# Design review: a minibinder against a Mor transcription activator domain

The starting design was a 64-residue minibinder with two helices, modelled against a largely helical face of a Mor transcription activator domain-containing protein from Betaproteobacteria.

Target sequence: MMMTTENRKKQGPIRKSGPELLSHFCAVVADRLEKNGQTAKQASEIALGIMEYLRKEFGGQNVYFPMGITQSNEAKAIEILDKFYAGTTVQDLAYEYQYSIQWVYRIIADERARRRQEREEDKEAKRAKEHERWSRENY

Starting sequence: LTPAEKRIVRAIVRVFYKIAALVRQLGAESGMSPAEIRKVVRQLMGDAARMLQEYMAERRAANQ

Co-folded model of the target and the binder:
Amino acid sequence: MMMTTENRKKQGPIRKSGPELLSHFCAVVADRLEKNGQTAKQASEIALGIMEYLRKEFGGQNVYFPMGITQSNEAKAIEILDKFYAGTTVQDLAYEYQYSIQWVYRIIADERARRRQEREEDKEAKRAKEHERWSRENY
Amino acid sequence: LTPAEKRIVRAIVRVFYKIAALVRQLGAESGMSPAEIRKVVRQLMGDAARMLQEYMAERRAANQ
Repeated sequence: MMMTTENRKKQGPIRKSGPELLSHFCAVVADRLEKNGQTAKQASEIALGIMEYLRKEFGGQNVYFPMGITQSNEAKAIEILDKFYAGTTVQDLAYEYQYSIQWVYRIIADERARRRQEREEDKEAKRAKEHERWSRENY
Repeated sequence: LTPAEKRIVRAIVRVFYKIAALVRQLGAESGMSPAEIRKVVRQLMGDAARMLQEYMAERRAANQ
């Protein structure tokens, strides 16, 4: 199952690992709340509360696991941070993605932290950064 | 599924139940009616089951 045959479009490549499932589910919570009549702000506040609980329960690297690993959320976070660095305001990002302003700030902060964490892990002679698991992932 | 994957699945199920409880609590604090909360939680548990089944199917295919 090498990456060479994947048309990448098969589906979000990350939903396959167990750790990533929980992170994706938190995004599904926000989406379901919005589709059932809650404002984007209310939905994101509830989802943030759940993520904060999971961070406390799992600590360290594992807190990052629920938030940063689902491909759909991760792809959006990368896009949002790149647009933010290119000059798009948080207000415009919130409108474009239909998120609350607070949720966009959280996404930016988490993606910055994730990129910083990756640099630190690369420096520590940790072996492979995950490879077999690239189709999925690591660990 | 390998033993490690089974352990992960059990942990994920536990966390899904905890997330449902948090949606009930935080939804009520946010002003949602009990009926709205029940509808959302029911939808979320269906989503969770579907996501878990996809995960398990992918792991079985990778192991076979």

Helix 1 laid Ile12, Val15, Phe16, Ile19, Leu22 and Leu26 along a hydrophobic stretch that included target Leu21, Leu22, Phe25, Ile46, Ile50 and Tyr53. From helix 2, Leu44, Ala48 and Met51 gathered around target Phe25, while binder Asp47 formed a salt bridge with target Arg32.

All structures and outcomes here were computed, and none was tested experimentally. Each step edited the parent, meaning the best design up to that point.

## The rim and the two helical faces

Step 1 made S30K, Y55H and E58D, which according to the model left binding about the same. Lys30 formed a salt bridge with target Glu45, but His55 lacked the tyrosine's contact with target Ser17, and Asp58 made no lasting contact. Gains and losses may have cancelled, and the starting design remained the parent.

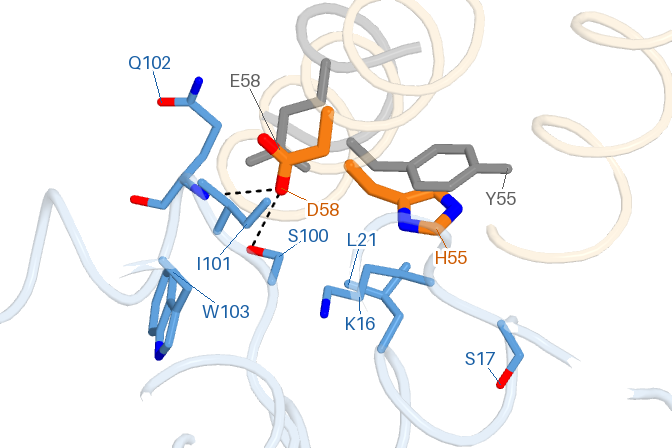
Y55H and E58D near target Lys16, Ser17 and Leu21, with the old binder overlaid on the new pose, old side chains gray, new ones orange and target residues blue. Each close-up shows one of several predicted models, with close polar atoms joined by dashes; only those that persist from model to model count as bonds in the text.

Step 2 combined I19Y, L22I and E58A, and was predicted to give a poorer binder. The variant could not be placed reliably. Binder Ile19 had sat against target Phe25 and Ile50, where tyrosine may be too bulky, although that edit was not tested alone.

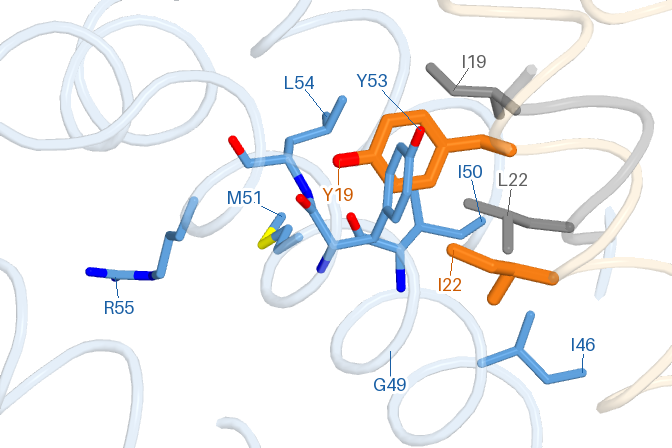
I19Y and L22I overlaid on the parent's pose, near target Ile50 and Tyr53.

In step 3, V40K, Q43E and E58D were classed by the prediction as affinity-reducing, and no dependable binding position emerged. Val40 had touched target Leu33 and Asn36, and Gln43 had hydrogen-bonded to that asparagine. New charges may suit this partly nonpolar patch poorly.

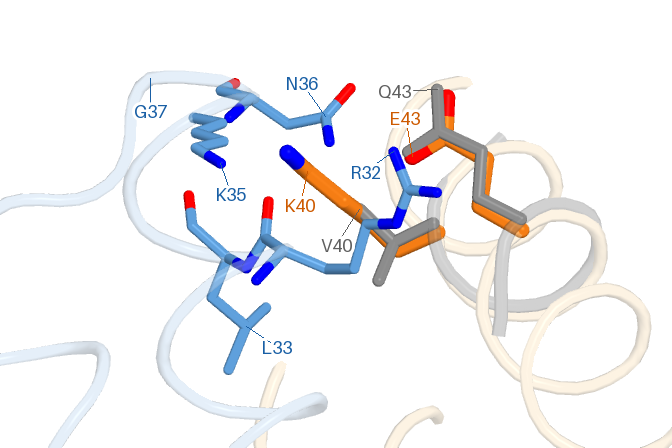
V40K and Q43E overlaid on the parent's pose, near target Arg32, Leu33 and Asn36.

After S30L and Y55F in step 4, predicted binding was stronger. Where serine had only grazed the surface, Leu30 rested against target Glu45 and Ile46 and made a backbone hydrogen bond to target Gln42. Phe55 exchanged target Lys16 for Gly18, and binder Arg59 gained a hydrogen bond to the backbone of that lysine. Better nonpolar packing at either site could explain the gain. Both edits were carried forward.

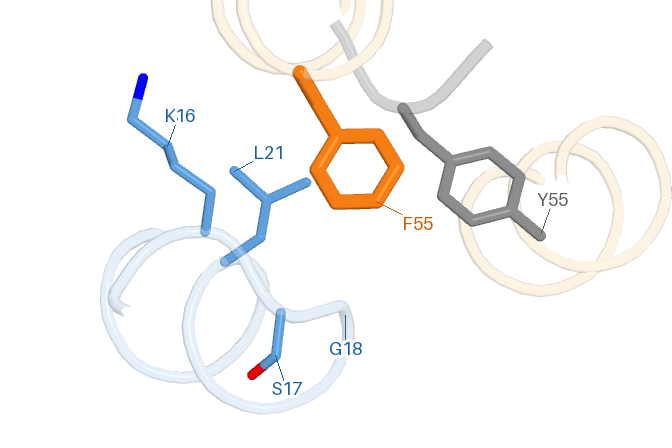
Y55F beside target Lys16, Ser17, Gly18 and Leu21.

## Around target Arg32 and the Lys16 loop

Step 5 introduced D47L, F55D and Q64Y, which sharply decreased modelled binding and left the pose uncertain. D47L removed the charge that had paired with target Arg32, and F55D put a carboxylate where a ring had covered target Leu21. Either could have been costly, whereas binder Gln64 had no stable contact to lose.

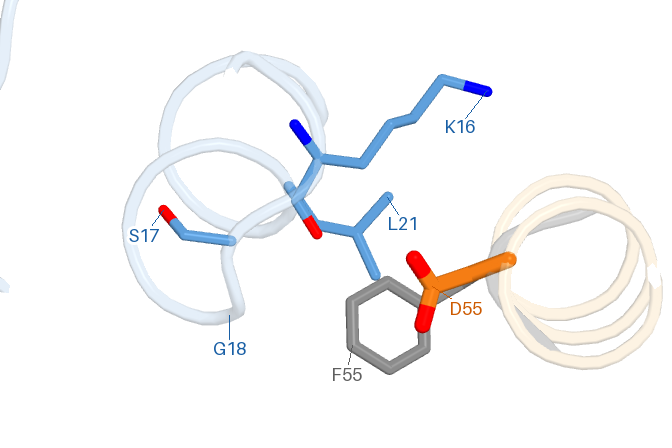
F55D overlaid on the parent's pose, near target Ser17, Gly18 and Leu21.

With F16M, L22V and D47W, step 6 was predicted to yield a far poorer binder. Its placement was unreliable, but the acid facing target Arg32 was again gone. The other edits altered side chains that had covered target Phe25, Ile50 and Tyr53, so the salt bridge was only one possible cause.

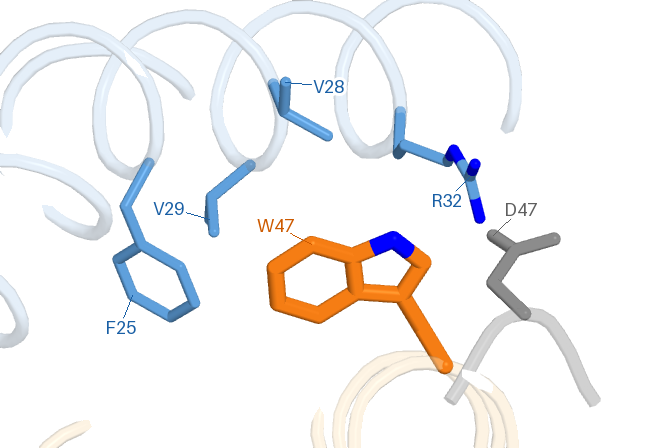
D47W with target Phe25, Val28, Val29 and Arg32.

Step 7, E58N with N63S, was computed to be affinity-reducing. Glu58 had only brushed target Lys16, whereas Asn58 touched target Ile14 and hydrogen-bonded to its backbone. Binder position 63 stayed clear of the target. These contacts did not explain the decline.

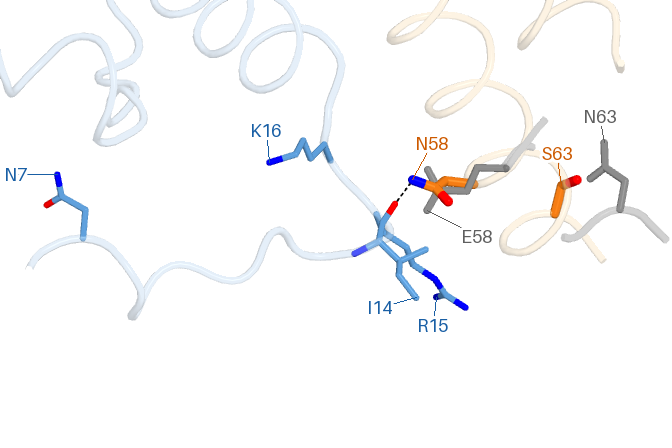
E58N and N63S with target Ile14, Arg15 and Lys16.

## The hydrophobic centre and the turn between the helices

Following V15I, L30E and L44D in step 8, predicted binding was much weaker, with no trustworthy pose. Binder Leu44 had nestled among target Phe25, Val28, Val29 and Arg32. An aspartate there would probably have to shed water to enter mostly nonpolar surroundings.

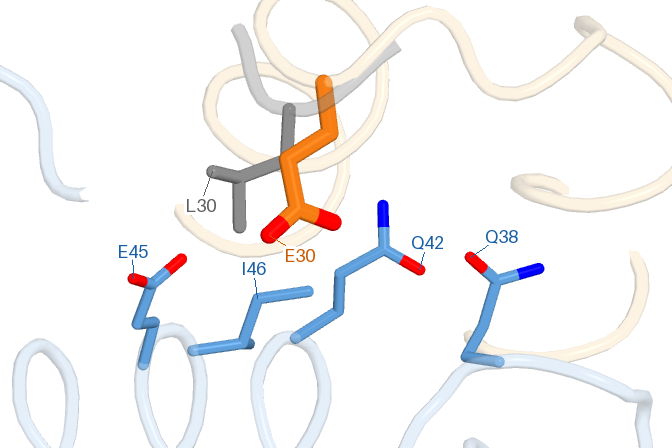
L30E overlaid on the parent's pose, near target Gln42, Glu45 and Ile46.

Step 9 made I8E, V15I and L30E, which according to the model increased binding. Ile15 kept target Leu22 and also reached target Glu57, while Glu8 grazed target Gly18. Glu30 retained the contacts with target Gln42 and Ile46 but not Glu45. All three edits entered the parent, with none separately creditable. Because two were shared with step 8, L44D was the likely cause of that earlier loss.

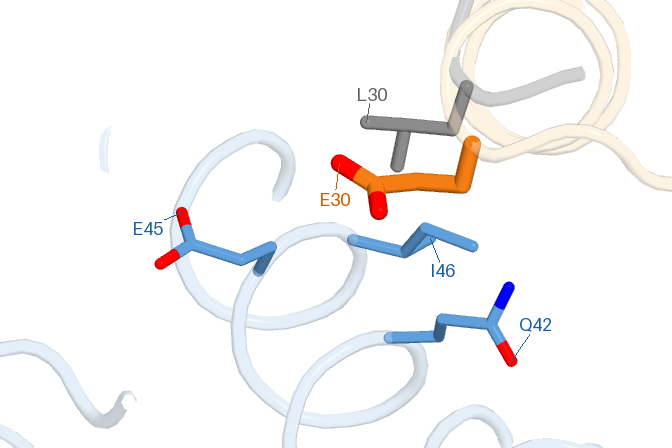
L30E beside target Gln42, Glu45 and Ile46.

Step 10 paired M32N with M51W and was predicted to make a much poorer binder, one that could not be positioned with confidence. Met32 had touched target Leu33 and Gln38, and Met51 had fitted against target Leu21, His24 and Phe25. Asparagine offers less nonpolar surface, and a rigid tryptophan may have crowded its site.

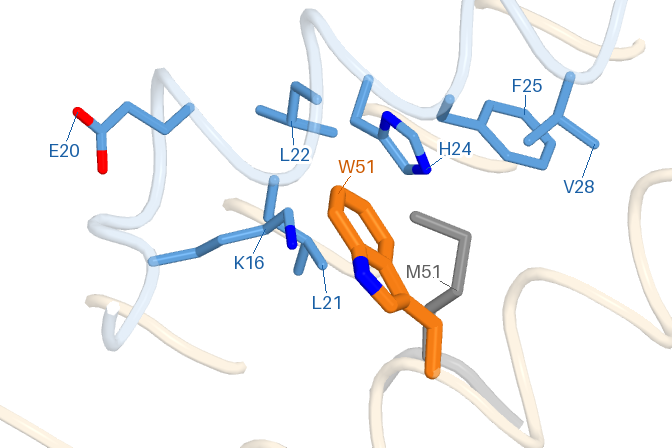
M51W overlaid on the parent's pose, near target Leu21, His24 and Phe25.

M32L and Q43N, in step 11, were rated affinity-neutral by the prediction. Leu32 lost target Leu33 and Asn43 lost the hydrogen bond to target Asn36. A new backbone hydrogen bond from binder Glu36 to target Asn36 may have compensated. The parent was unchanged.

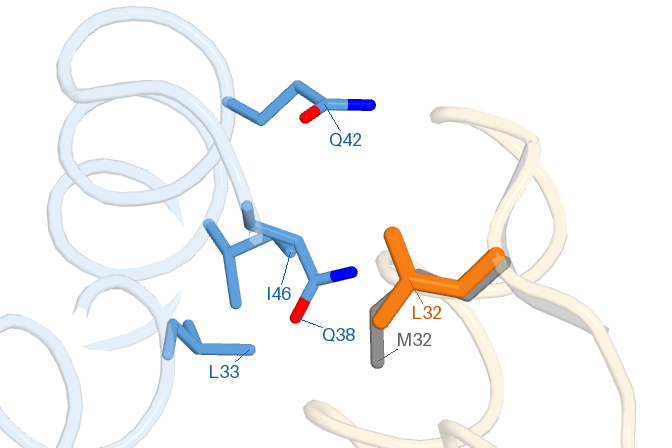
M32L with target Leu33, Gln38, Gln42 and Ile46.

## Target Tyr53, Glu57, Phe25 and their surroundings

After A11R, K18R and A20F in step 12, modelled binding was stronger. Neither alanine had held a contact. Arg11 now formed a salt bridge with target Glu57, hydrogen-bonded to its backbone and lay against target Phe58. Phe20 reached target Phe25, while Arg18 stayed on target Tyr53. The wider interface plausibly accounted for the gain, and all three edits were kept.

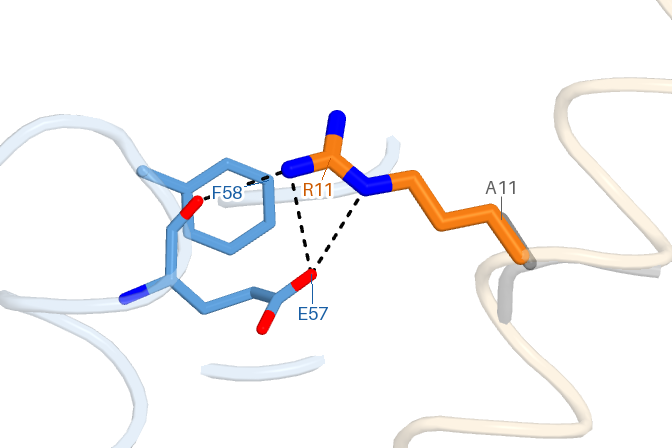
A11R beside target Glu57 and Phe58.

Step 13 brought F20Y, E36S and R59K, which left computed binding essentially unaffected and were not kept. Tyr20 still met target Phe25, and Ser36 gave up only a glancing contact. Lys59 lost the arginine's hold on target Arg15 and Lys16, perhaps offset by less repulsion between positive charges.

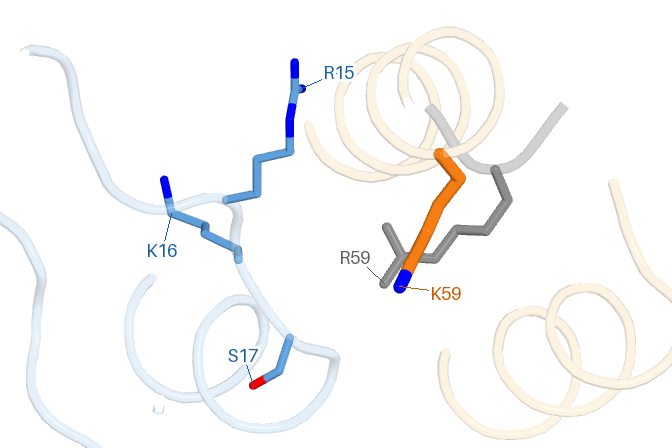
R59K with target Arg15, Lys16 and Ser17.

In step 14, I15L, V40T and M51S were predicted to give a binder on a par with the parent, which stayed. Leu15 matched the isoleucine's contacts, and Thr40 kept target Leu33 while hydrogen-bonding to target Asn36. Ser51 gave up nearly all the methionine's packing, suggesting that this packing was dispensable or made up elsewhere.

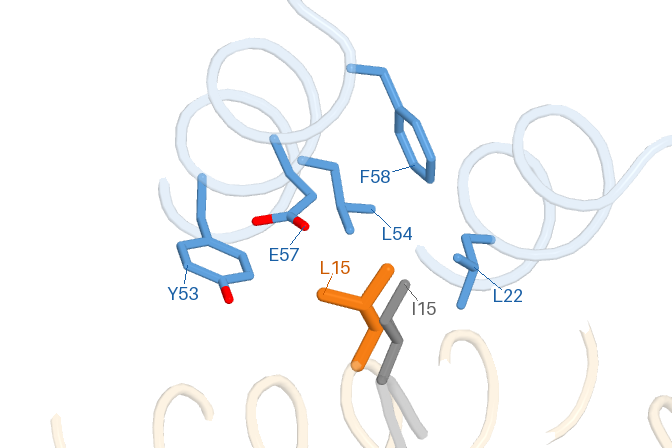
I15L among target Leu22, Tyr53, Glu57 and Phe58.

The prediction for step 15, with F16M, R18K and Q25E, was affinity-neutral, so the parent stood. Met16 kept target Leu22 but lost target Phe25, which binder Phe20 may have helped to cover. Lys18 still lay on target Tyr53, and binder Glu25 remained off the interface.

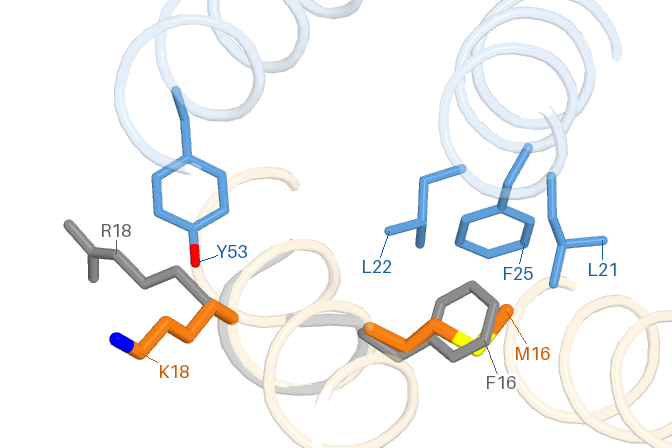
F16M and R18K with target Leu22, Phe25 and Tyr53.

With I15L, L26I and L44V in step 16, expected binding was about the same, and the parent was retained. Leu15 again preserved its contacts, and Ile26 traded target Gly49 for Glu45. Val44 lost only target Val28, suggesting that a smaller side chain was tolerable here if nonpolar.

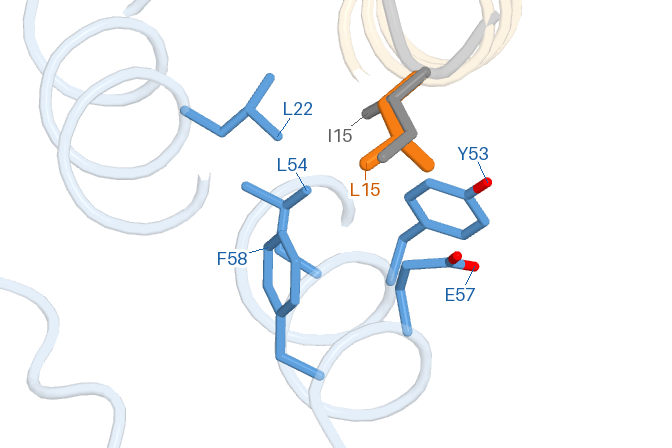
I15L with target Leu22, Tyr53, Leu54 and Phe58.

Step 17 made R18I, L26V and M51L, which according to the model greatly decreased binding. Ile18 and Leu51 kept their predecessors' partners, and Val26 lost only target Gly49. So small a change in contacts did not account for so large a drop.

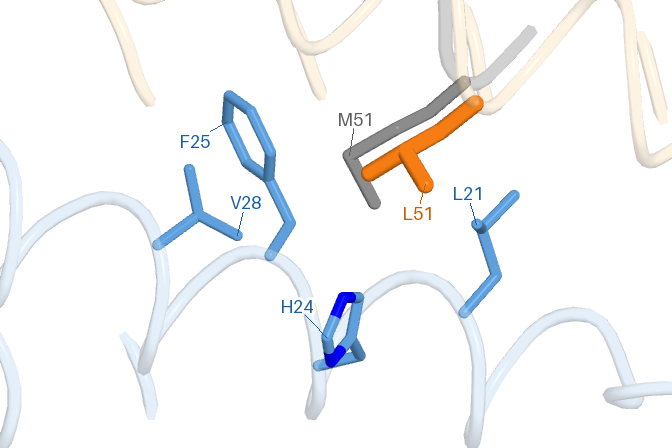
M51L beside target Leu21, His24, Phe25 and Val28.

## The interface as a whole

The best design came from step 12 and ranked far above the start in predicted binding. It carried I8E, A11R, V15I, K18R, A20F, S30E and Y55F, and its interface was modelled with confidence.

Final sequence: LTPAEKREVRRIVRIFYRIFALVRQLGAEEGMSPAEIRKVVRQLMGDAARMLQEFMAERRAANQ

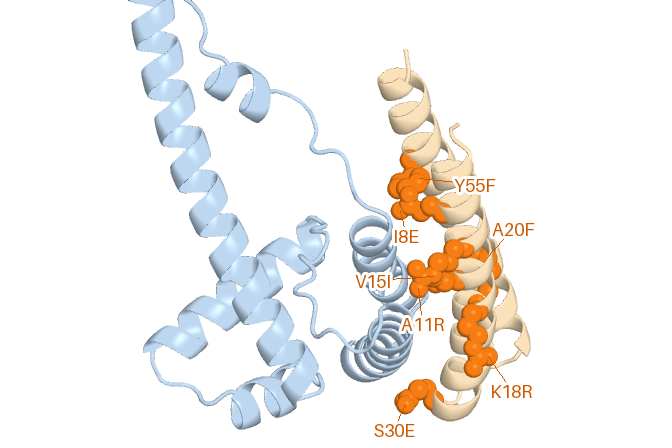
The final complex, with the target pale blue, the binder pale orange and side chains that differ from the start as orange spheres.

The predictions favored a nonpolar core over target Leu21, Leu22, Phe25, Ile46 and Ile50. It was built from aliphatic side chains at binder positions 12, 15, 19, 22, 26 and 44, with aromatic rings at 16, 20 and 55. Around it, they favored Arg11 facing target Glu57, Asp47 facing target Arg32, and a long arginine or lysine at 18 along target Tyr53. In the combinations tried, the binder tolerated leucine at 15 or 32, methionine at 16, tyrosine at 20, threonine at 40, valine at 44 and even serine at 51.

The clearest thing to avoid was aspartate at binder position 44. The predictions also disfavored combinations that removed Asp47, placed charge at 40 or 55, put large rings at 19 or 51, or replaced binder Leu22 with a β-branched residue, as well as the edit sets of steps 7 and 17. Because these edits all came in groups, the warnings apply more firmly to the combinations than to any single residue.